Target sequence (2,3-dehydroadipyl-CoA hydratase, a bacterial enzyme): MALTTYDRMDYYTVVCGRKESSNVSRTFPKPVIAAVEGLALGGGCEIMMACDIVVAAASARIGVPEVKLGVIPGGGGTQRLIQAIGKPKAMALLLSGDLIPAEQAGEWGLVSRVVPDGQALIEATALAQRIAANSPLAVALAKDAALQALETSLAQGLEHEKRNFYVAIHSADSREGQSAFLGKRTPEFTGE
Starting binder sequence (a 64-residue minibinder): GLLILKHKMEKEEGGIIYKIYLQDDENTELLERKFIKNEKEFILFMDKSEKVKSVLRKEFGMKI

The predicted pose of the binder on its target:
């Protein structure tokens, strides 16, 4: 693939949750969304796969072509690709260096949503804003619990979930969320 | 407020200018600018950018 055939608007954008969250929110992992308009190749694809959610434009191309250069993905691509799409599909990409279109990546579960060209950042931003409207503590605890599934047995993961649930249900945000729901008002979360 | 890492490519003679910006509600900061003249450099650029990886680890909490 010749670089001279690329034009202008190839970018990856990573969107983080609310900046003005409480001190508790600053110590927990925030949601990360990748928005891809053009190419997610090599290290770019590895960063994309390390994000929690991926929104890709329809014309985007995605892959880990390092074998064509006589090396391998060195930023987690060999691990994260298999976790995301399973061994047979991951091996096809890892060993050939082939790129796939965004639609295929969406079908395989490598990408969360495929949107019209130019809309990836807009959609990722809208999703980030919806997430940011929730309790920062509850969002962080949910993400932390879910990520355990990648590295533990189901039994161990369920124990982690139980602990995170206990923290969340006894939080100030839990009390505010329940009060606001019963009162049919917008909750005011602090991340406590 | 959102924190956004932007990757921009601009076509130039002999290659591509690759720019990475960190953006919040008030400011946009250029973190990295590199001229990329071949496919190898493009594919491997992010693997070699410790400044970008540091931002992703510290500000975005990513395991990179």
């Amino acid at each position: 693939m010749a670089l001279t055939t690329y034009d202008r608007m190839d970018y990856y954008t990573v969107v983080c949750g609310r900046k003005e969250s409480s001190n508790v929110s600053r110590t927990f992992p925030k949601p990360v969304i990748a928005a891809v308009e053009g190419l997610a190749l090599g290290g770019g694809c590895e960063i994309m796969m390390a994000c929690d959610i991926v929104v890709a434009a329809a014309s985007a191309r995605i892959g880990v072509p390092e074998v064509k250069l006589g090396v391998i993905p060195g930023g987690g691509g060999t691990q994260r690709l298999i976790q995301a799409i399973g061994k047979p599909k991951a091996m096809a990409l890892l060993l050939s260096g082939d790129l796939i279109p965004a639609e295929q990546a969406g079908e395989w579960g490598l990408v969360s949503r495929v949107v019209p060209d130019g809309q990836a950042l807009i959609e990722a931003t809208a999703l980030a804003q919806r997430i940011a409207a929730n309790s920062p503590l509850a969002v962080a605890l949910a993400k932390d619990a879910a990520l355990q599934a990648l590295e533990t047995s189901l039994a161990q993961g369920l124990e982690h979930e139980k602990r995170n649930f206990y923290v969340a249900i006894h939080s100030a945000d839990s009390r505010e969320g329940q009060s606001a729901f019963l009162g049919k008002r917008t909750p005011e979360f602090t991340g406590e | 407020g959102l924190l956004i890492l932007k990757h921009k490519m601009e076509k130039e003679e002999g290659g591509i200018i690759y720019k990475i910006y960190l953006q919040d509600d008030e400011n946009t900061e250029l973190l990295e600018r590199k001229f990329i003249k071949n496919e190898k450099e493009f594919i491997l650029f992010m693997d070699k950018s410790e400044k970008v990886k540091s931002v992703l680890r510290k500000e975005f909490g990513m395991k990179i």

Where does the binder sit? It covers a patch of the target built from the strand residues R8 to G17, the nearby strand positions V32, L39 and L41, the loop from M1 to D7, and helix residues including G43, I47, E66, L69 and T125. The patch is mostly greasy, with two tyrosines, Y11 and Y12, and charged residues such as D10, R18 and E66 scattered around it.

What does the binder bring? It brings three strands followed by two helices. Strand 1, strand 2 and helix 1 supply most of the contacts, and helix 2 and the tail add the rest.

How far can the answers below be trusted? The structures and the binding effects are all computed, none has been measured, and any of them may be mistaken.

## Trial 1: H7F, I16D, Y18F

H7 on the binder's strand 1 packs on target Y11. On strand 2, I16 packs on target L3, and Y18 has no lasting contact. What does changing them to F7, D16 and F18 do to the strength of the complex?

It is predicted to strengthen it. F7 now packs on Y12 and I47 and pairs backbone to backbone with Y11 and Y12. F18 packs on both tyrosines, while D16 makes only slight contact with T4. Aromatic side chains probably suit this tyrosine-bearing surface, but the three changes arrive together, so none earns the credit alone. All three carry forward in the new incumbent.

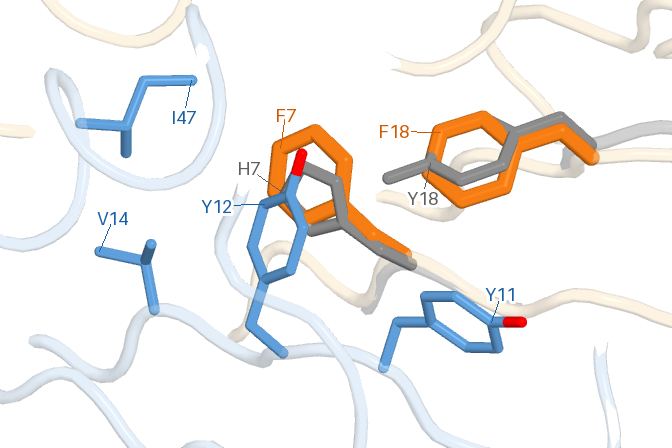
Close-up of H7F and Y18F, with the old side chains in gray, the new ones in orange and target residues Y11, Y12, V14 and I47 in blue. The close-ups each come from a single predicted structure, whose polar contacts are dashed; the description keeps to bonds found in a majority of the models.

## Trial 2: L5F, F18K, K63R

L5 on strand 1 pairs its backbone with target V14. F18 packs on Y11 and Y12. K63, in the loop at the binder's tail, makes a backbone hydrogen bond to R80 and a salt bridge with E151. Is the variant with F5, K18 and R63 likely to gain or lose affinity for the target?

It is likely to lose affinity, by a wide predicted margin. The model does not place the new side chains dependably, so there are no new contacts to read. Trading aromatic F18 for a charged lysine beside the tyrosines is a plausible cost, though the other two changes may share the blame. The incumbent stays.

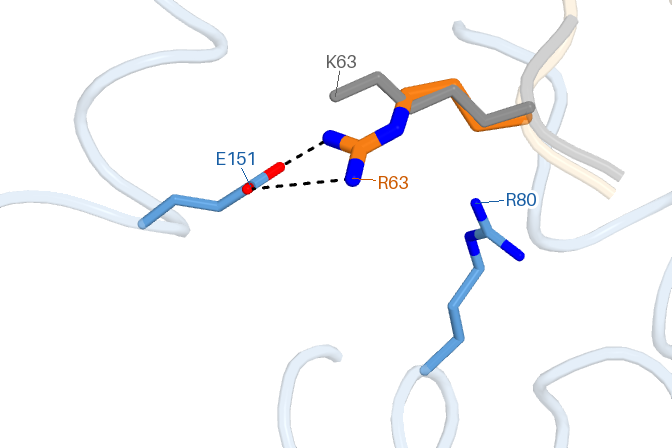
Close-up of K63R with target residues R80 and E151.

## Trial 3: F42L, L44F, F60R

F42 on helix 1 packs on target Y11, L39 and L41, and its neighbor L44 packs on L69. F60 on helix 2 packs on V14, C16 and V32. Is it correct to say that the variant with L42, F44 and R60 outperforms the incumbent in binding the target?

Incorrect; it is predicted to underperform badly. L42 has no steady contact with the target, while F44 still packs on L69. R60 packs on V32 and K30. The binder's D47 gains a side-chain hydrogen bond to the backbone of G43, but G1 and I43 lose their backbone pairings with R18 and G43. One likely problem is that R60 puts a positive charge beside K30, which is also positive. The incumbent is unchanged.

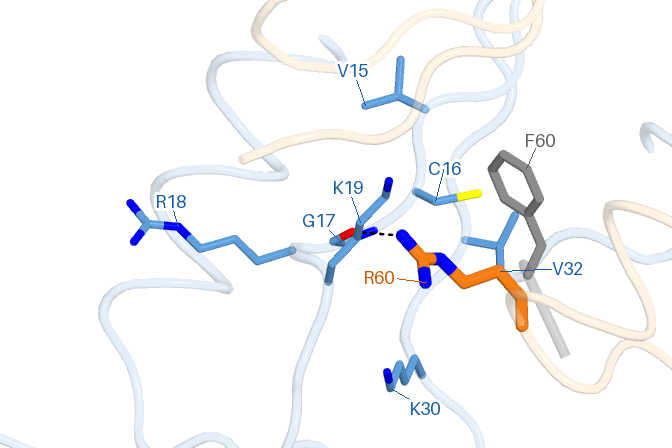
Close-up of F60R with target residues V15, C16, G17, R18, K19, K30 and V32.

## Trial 4: L2V, I4D, F60M

L2 on strand 1 packs on target V15 and T125, and I4 makes slight contact with T13 and V14. F60 packs on V14, C16 and V32. Do V2, D4 and M60 help or harm the binder's binding?

They harm it, and the predicted loss is large. V2 keeps only a light touch on V15. D4 stays in slight contact with T13, V14 and V15, and M60 packs on T13, V15 and V32. The binder's K8 also loses its packing on D10. A charged aspartate probably sits poorly against the valines, although the shared trial cannot single it out. The incumbent holds its place.

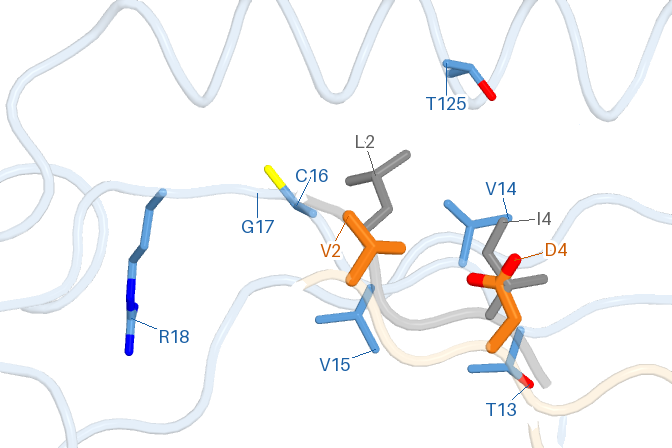
Close-up of L2V and I4D with target residues T13, V14, V15, C16, G17, R18 and T125.

## Trial 5: M9E, K40R, I43L

The binder's M9, on strand 1, pairs its backbone with the target's own M9 and packs on Y11. On helix 1, K40 packs on L69, and I43 packs on P65, E66 and L69 while pairing its backbone with G43. What do E9, R40 and L43 do to the strength of the complex?

They weaken it considerably, according to the prediction. E9 packs on L3 and T4 and makes a side-chain hydrogen bond to the backbone of T4. R40 remains on L69, and L43 packs on L41, P65 and L69. Y11 loses its contact with position 9, and D10 loses its contact with K8. These contacts do not explain so large a drop. The incumbent stays.

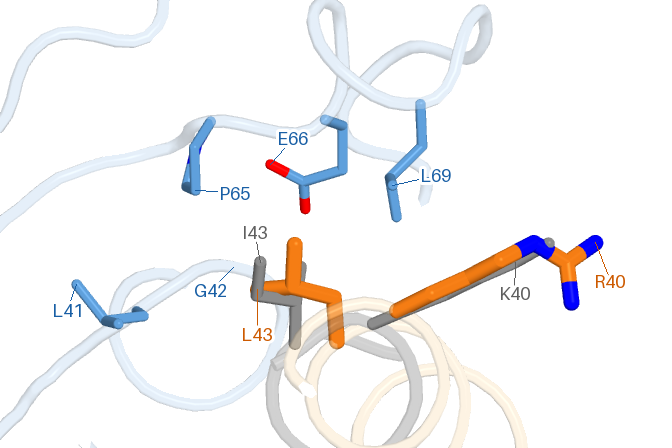
Close-up of I43L and K40R with target residues L41, G42, P65, E66 and L69.

## Trial 6: I4M

I4, on strand 1, makes only slight contact with target T13 and V14. This is the sole change in the trial. Is the M4 variant likely to gain or lose affinity for the target?

It is likely to gain affinity, the model predicts. M4 packs on T13, and D47 gains a side-chain hydrogen bond to the backbone of G43 along with packing on E66. Some helix contacts go, including F42 on L39 and M46 on I47. The longer, flexible and still greasy methionine probably reaches the strand better than isoleucine does. Because it is tested alone, the predicted gain belongs to this change. M4 joins the incumbent.

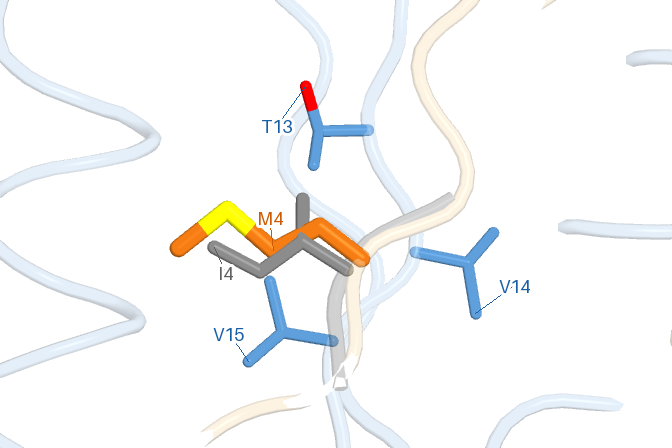
Close-up of I4M with target residues T13, V14 and V15.

## Trial 7: L5A, D47L, K63D

L5 pairs its backbone with target V14. D47 makes its side-chain hydrogen bond to the backbone of G43 and packs on E66, despite lying near two like charges, E46 and E66. K63 bonds through its backbone to R80 and forms a salt bridge with E151. Is it correct to say that the variant with A5, L47 and D63 outperforms the incumbent?

Incorrect; it is expected to underperform by a wide margin. A5 keeps the pairing with V14. L47 packs on G42 and E66, and D63 trades the salt bridge with E151 for one with R80. Leucine relieves the crowding of negative charge, but it cannot replace aspartate's hydrogen bond, which may be part of the loss. The incumbent remains.

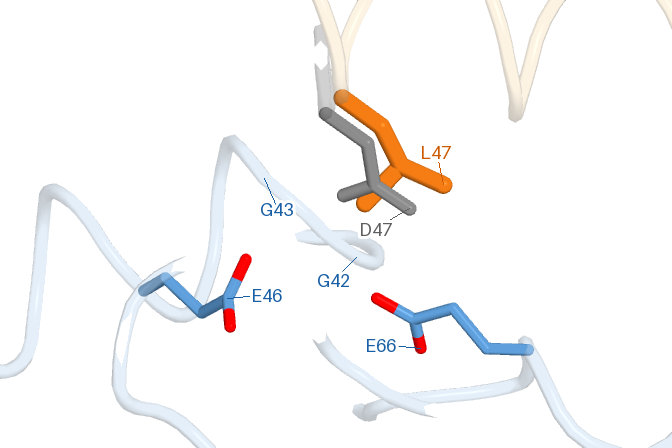
Close-up of D47L with target residues G42, G43, E46 and E66.

## Trial 8: L3Y, K8L, M9Y

All three positions are on strand 1. L3 pairs its backbone with target C16 and packs on C16 and R18. K8 packs on the target's M9 and forms a salt bridge with D10. The binder's M9 pairs with R8 and M9 of the target. Do Y3, L8 and Y9 help or harm binding?

They harm it, by the model's estimate. Y3 now pairs with G17 and packs on K19. L8 packs on Y12, and Y9 packs on L3 and Y11 and pairs with Y11. D47 loses its bond to G43. Uncharged L8 cannot keep the salt bridge with D10, a plausible part of the cost. The incumbent carries on as before.

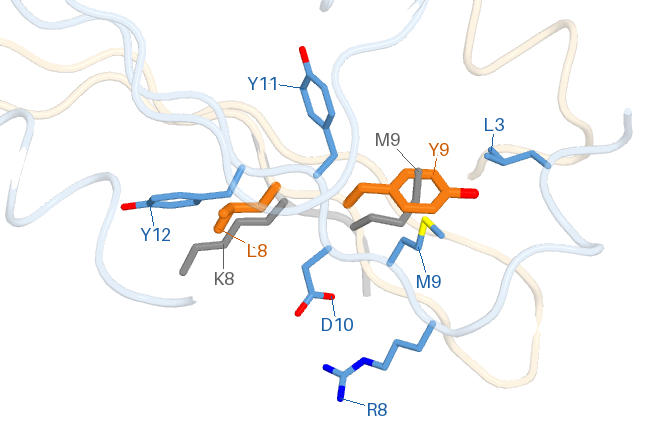
Close-up of M9Y and K8L with target residues L3, R8, M9, D10, Y11 and Y12.

## Trial 9: F7I, F18S, I36P

F7 packs on target Y12 and pairs its backbone with Y11 and Y12. F18 packs on Y11. I36, on strand 3, makes slight contact with L3. What do I7, S18 and P36 do to the strength of the complex?

They are predicted to weaken it severely. I7 keeps the contacts F7 had, but S18 and P36 have no steady contact. Backbone pairings are also lost between G1 and R18 and between the binder's M9 and R8. Serine is small and polar, so it probably cannot replace the aromatic contact F18 makes with Y11. The incumbent stays.

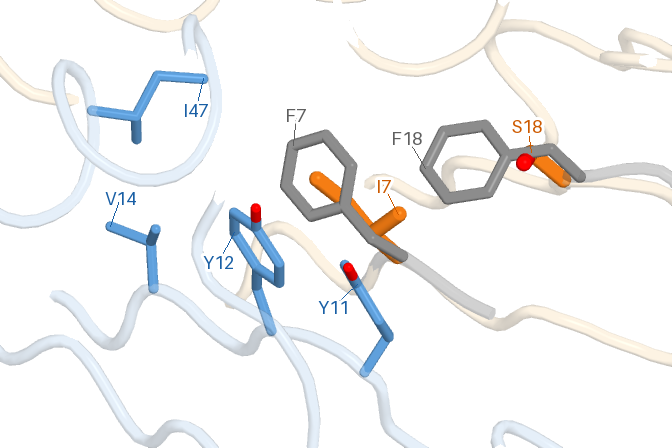
Close-up of F7I and F18S with target residues Y11, Y12, V14 and I47.

## Trial 10: M4W, L5H, K63D

M4 packs on target T13, and L5 pairs its backbone with V14. K63 has its backbone bond to R80 and its salt bridge with E151. Is the variant with W4, H5 and D63 likely to gain or lose affinity for the target?

It is likely to lose affinity, and the predicted drop is large. W4 packs on V15 instead of T13, while H5 keeps the pairing with V14. D63 again forms a salt bridge with R80 in place of E151. Nearby, L2 gives up V15 and T125 and packs on K19. Tryptophan may be too bulky for the place methionine fills, but the trial does not isolate it. The incumbent is kept.

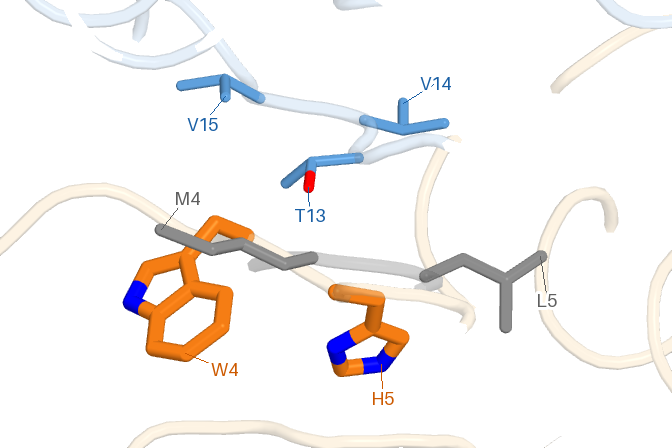
Close-up of M4W and L5H with target residues T13, V14 and V15.

## Trial 11: L2A, L3E, M4Q

These are three neighbors on strand 1. L2 packs on target V15 and T125, L3 packs on C16 and R18 and pairs with C16, and M4 packs on T13. Is it correct to say that the variant with A2, E3 and Q4 outperforms the incumbent?

Incorrect; the model has it far behind. A2 has no steady contact. E3 only grazes V14, V15 and C16, and Q4 does much the same with T13, V14, V15 and L121. The salt bridge between the binder's D24 and R18 also disappears. Small or polar side chains probably cannot replace the greasy contact that this run of residues provides. The incumbent does not change.

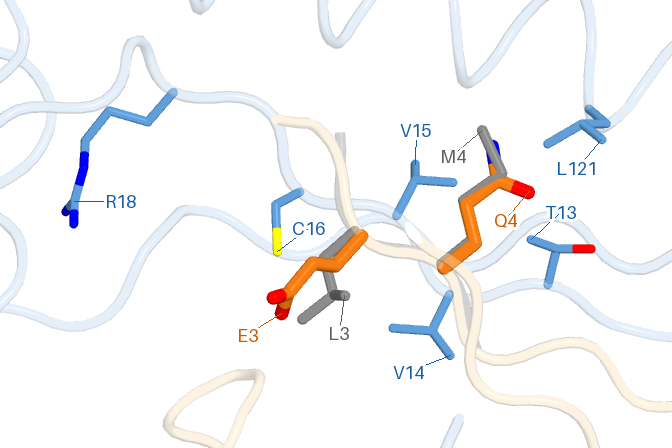
Close-up of L3E and M4Q with target residues T13, V14, V15, C16, R18 and L121.

## Trial 12: K6R, M9S, D25E

K6 on strand 1 packs on target T13. The binder's M9 pairs its backbone with R8 and M9 of the target. D25, in a loop, has no steady contact. Do R6, S9 and E25 help or harm the binder's binding?

They help, the prediction says. R6 keeps T13 and adds a salt bridge with D10. S9 pairs with the target's M9 and packs on Y11, while E25 still touches nothing steadily. K11 now packs on T4 and Y6 and pairs its backbone with D7. The attraction between R6 and oppositely charged D10 is a likely contributor, but the changes are not separated. All three carry forward in the new incumbent.

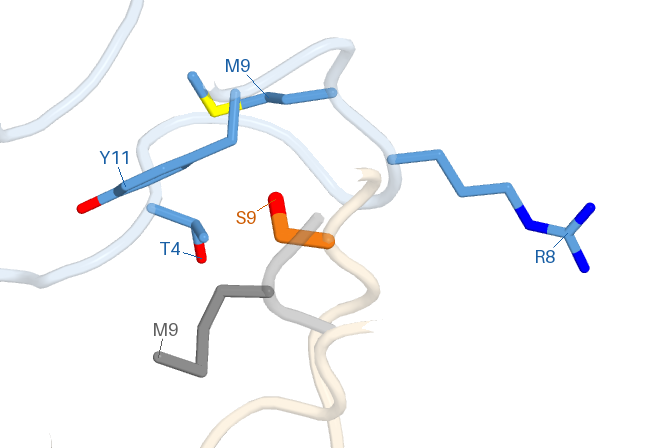
Close-up of M9S with target residues T4, R8, M9 and Y11.

## Trial 13: R6K, K11E, F42L

R6 has its salt bridge with target D10 and packs on T13. K11, at the end of strand 1, packs on T4, Y6 and D7, pairs its backbone with D7 and makes a side-chain hydrogen bond to the backbone of T5. F42 packs on L3, Y11 and L39. What do K6, E11 and L42 do to the strength of the complex?

They are predicted to weaken it. K6 stays on T13 without the salt bridge, E11 makes only slight contact with M1, and L42 only grazes L39. E10 also loses its packing on R8. A negative charge at position 11 probably suits the neighborhood of D7 poorly. The incumbent stays.

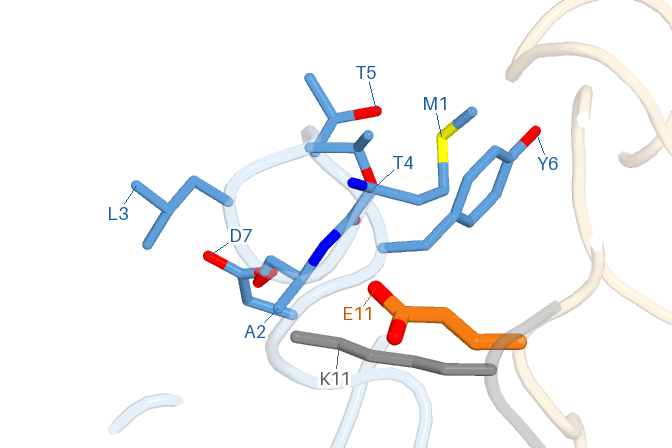
Close-up of K11E with target residues M1, A2, L3, T4, T5, Y6 and D7.

## Trial 14: F18M

F18, on strand 2, packs on target Y11, and it is the only residue changed. Is the M18 variant likely to gain or lose affinity for the target?

It is likely to lose affinity, on the model's reckoning. M18 has no steady contact with the target. K11 loses its packing on Y6 and its backbone pairing with D7, and L3 no longer packs on C16. Methionine is greasy but not aromatic, so it probably makes a poorer partner for Y11. With nothing else altered, the predicted loss belongs to this change. The incumbent is retained.

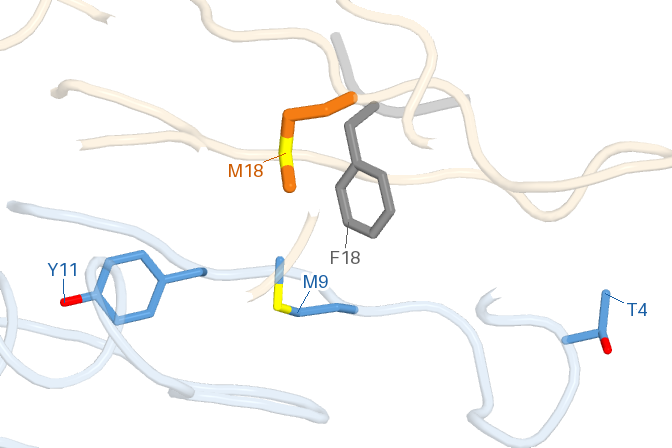
Close-up of F18M with target residues T4, M9 and Y11.

## Trial 15: E10K, F42Y, M46F

E10 on strand 1 packs on target R8. On helix 1, F42 packs on L3, Y11 and L39, and M46 packs on G43. Is it correct to say that the variant with K10, Y42 and F46 outperforms the incumbent in binding the target?

Incorrect; a much poorer result is predicted. The model gives no trustworthy placement for the new residues, so their contacts stay unknown. K10 would swap an attraction to R8 for a repulsion between like charges, which is a plausible cost. The effects of Y42 and F46 cannot be separated from it. The incumbent remains in place.

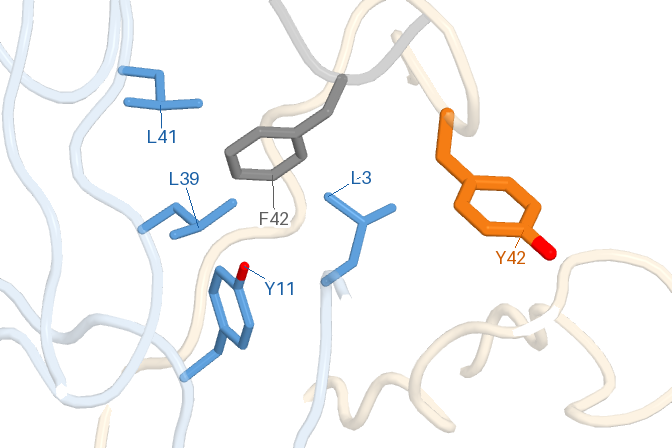
Close-up of F42Y, the variant laid onto the earlier design's pose, with target residues L3, Y11, L39 and L41.

## Trial 16: G1S, E10K, N38H

G1, at the binder's start, pairs its backbone with target R18. E10 packs on R8, and N38, in a loop, makes slight contact with L3. Do S1, K10 and H38 help or harm the binder's binding?

They harm it, with a large predicted loss. Once more the model cannot place the changed residues reliably, so the new contacts are unknown. K10 again sets a positive charge near R8, the likeliest trouble here, yet it has been tried only in company. The incumbent stands.

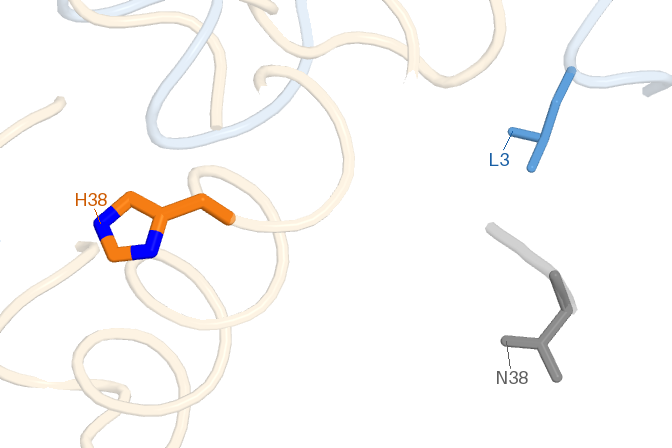
Close-up of N38H, the variant laid onto the earlier design's pose, with target residue L3.

## Trial 17: L2M, L3F, K11P

L2 packs on target V15 and T125. L3 pairs with C16 and packs on C16 and R18. K11 packs on T4, Y6 and D7, pairs with D7 and bonds through its side chain to the backbone of T5. What do M2, F3 and P11 do to the strength of the complex?

They are predicted to weaken it greatly. M2 keeps T125 but not V15, F3 pairs with V15 instead of C16, and P11 makes only slight contact with R8. R6, S9 and E10 lose packing as well. Proline lacks lysine's long charged side chain, so it probably cannot replace K11's contacts. The incumbent is not displaced.

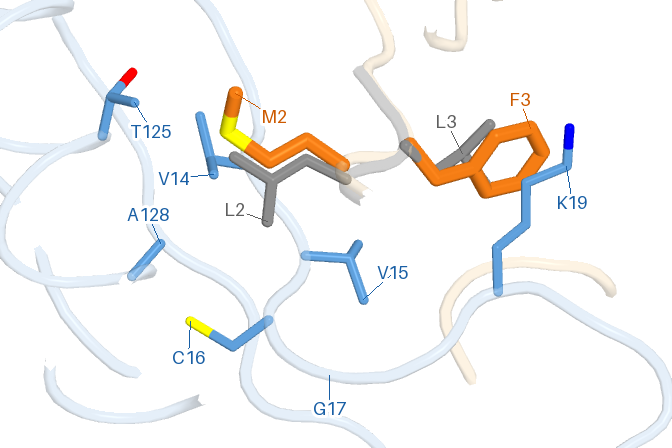
Close-up of L2M and L3F with target residues V14, V15, C16, G17, K19, T125 and A128.

## Which design comes out on top?

The incumbent from trial 12 is the overall best. It carries I4M, K6R, H7F, M9S, I16D, Y18F and D25E, and it is predicted to bind far more strongly than the starting design.

Best design sequence: GLLMLRFKSEKEEGGDIFKIYLQDEENTELLERKFIKNEKEFILFMDKSEKVKSVLRKEFGMKI

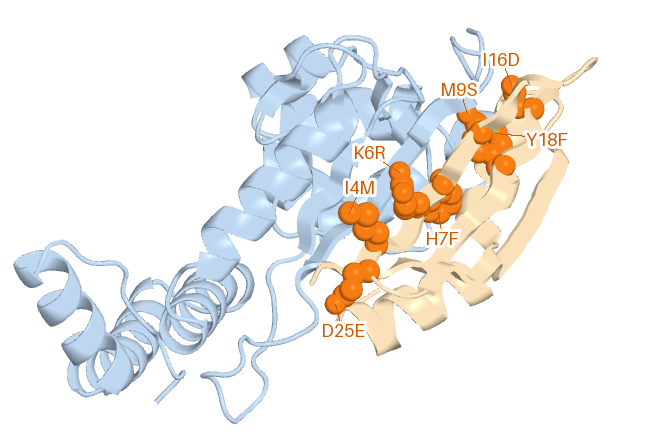
The whole final complex, with the target in pale blue, the binder in pale orange and the side chains that differ from the start shown as orange spheres.

## What does this target want from a binder?

Which positions carry the interface? Mainly strand 1, from G1 to K11, which pairs along the target's strand. F18, helix 1 and F60 add greasy contacts around it.

What should each position hold? The predictions favor phenylalanine at 18 most clearly, since methionine alone costs affinity there. Methionine at 4 is the other change supported alone. Leucines at 2 and 3 look worth keeping, as every replacement tried there loses, though always in company. The same caution covers phenylalanine at 42 and 60. Arginine at 6, facing D10, and serine at 9 belong to a winning set but are not proven singly. Lysine at 11 and aspartate at 47 both reach the target's backbone, and their replacements lose in mixed trials.

What is best avoided? The predictions disfavor polar or charged side chains at 2 to 4 and at 18, a positive charge at 10 near R8 or at 60 near K30, and glutamate or proline at 11. Keeping a contact is not enough either: several losing variants preserve their backbone pairing or gain a new salt bridge.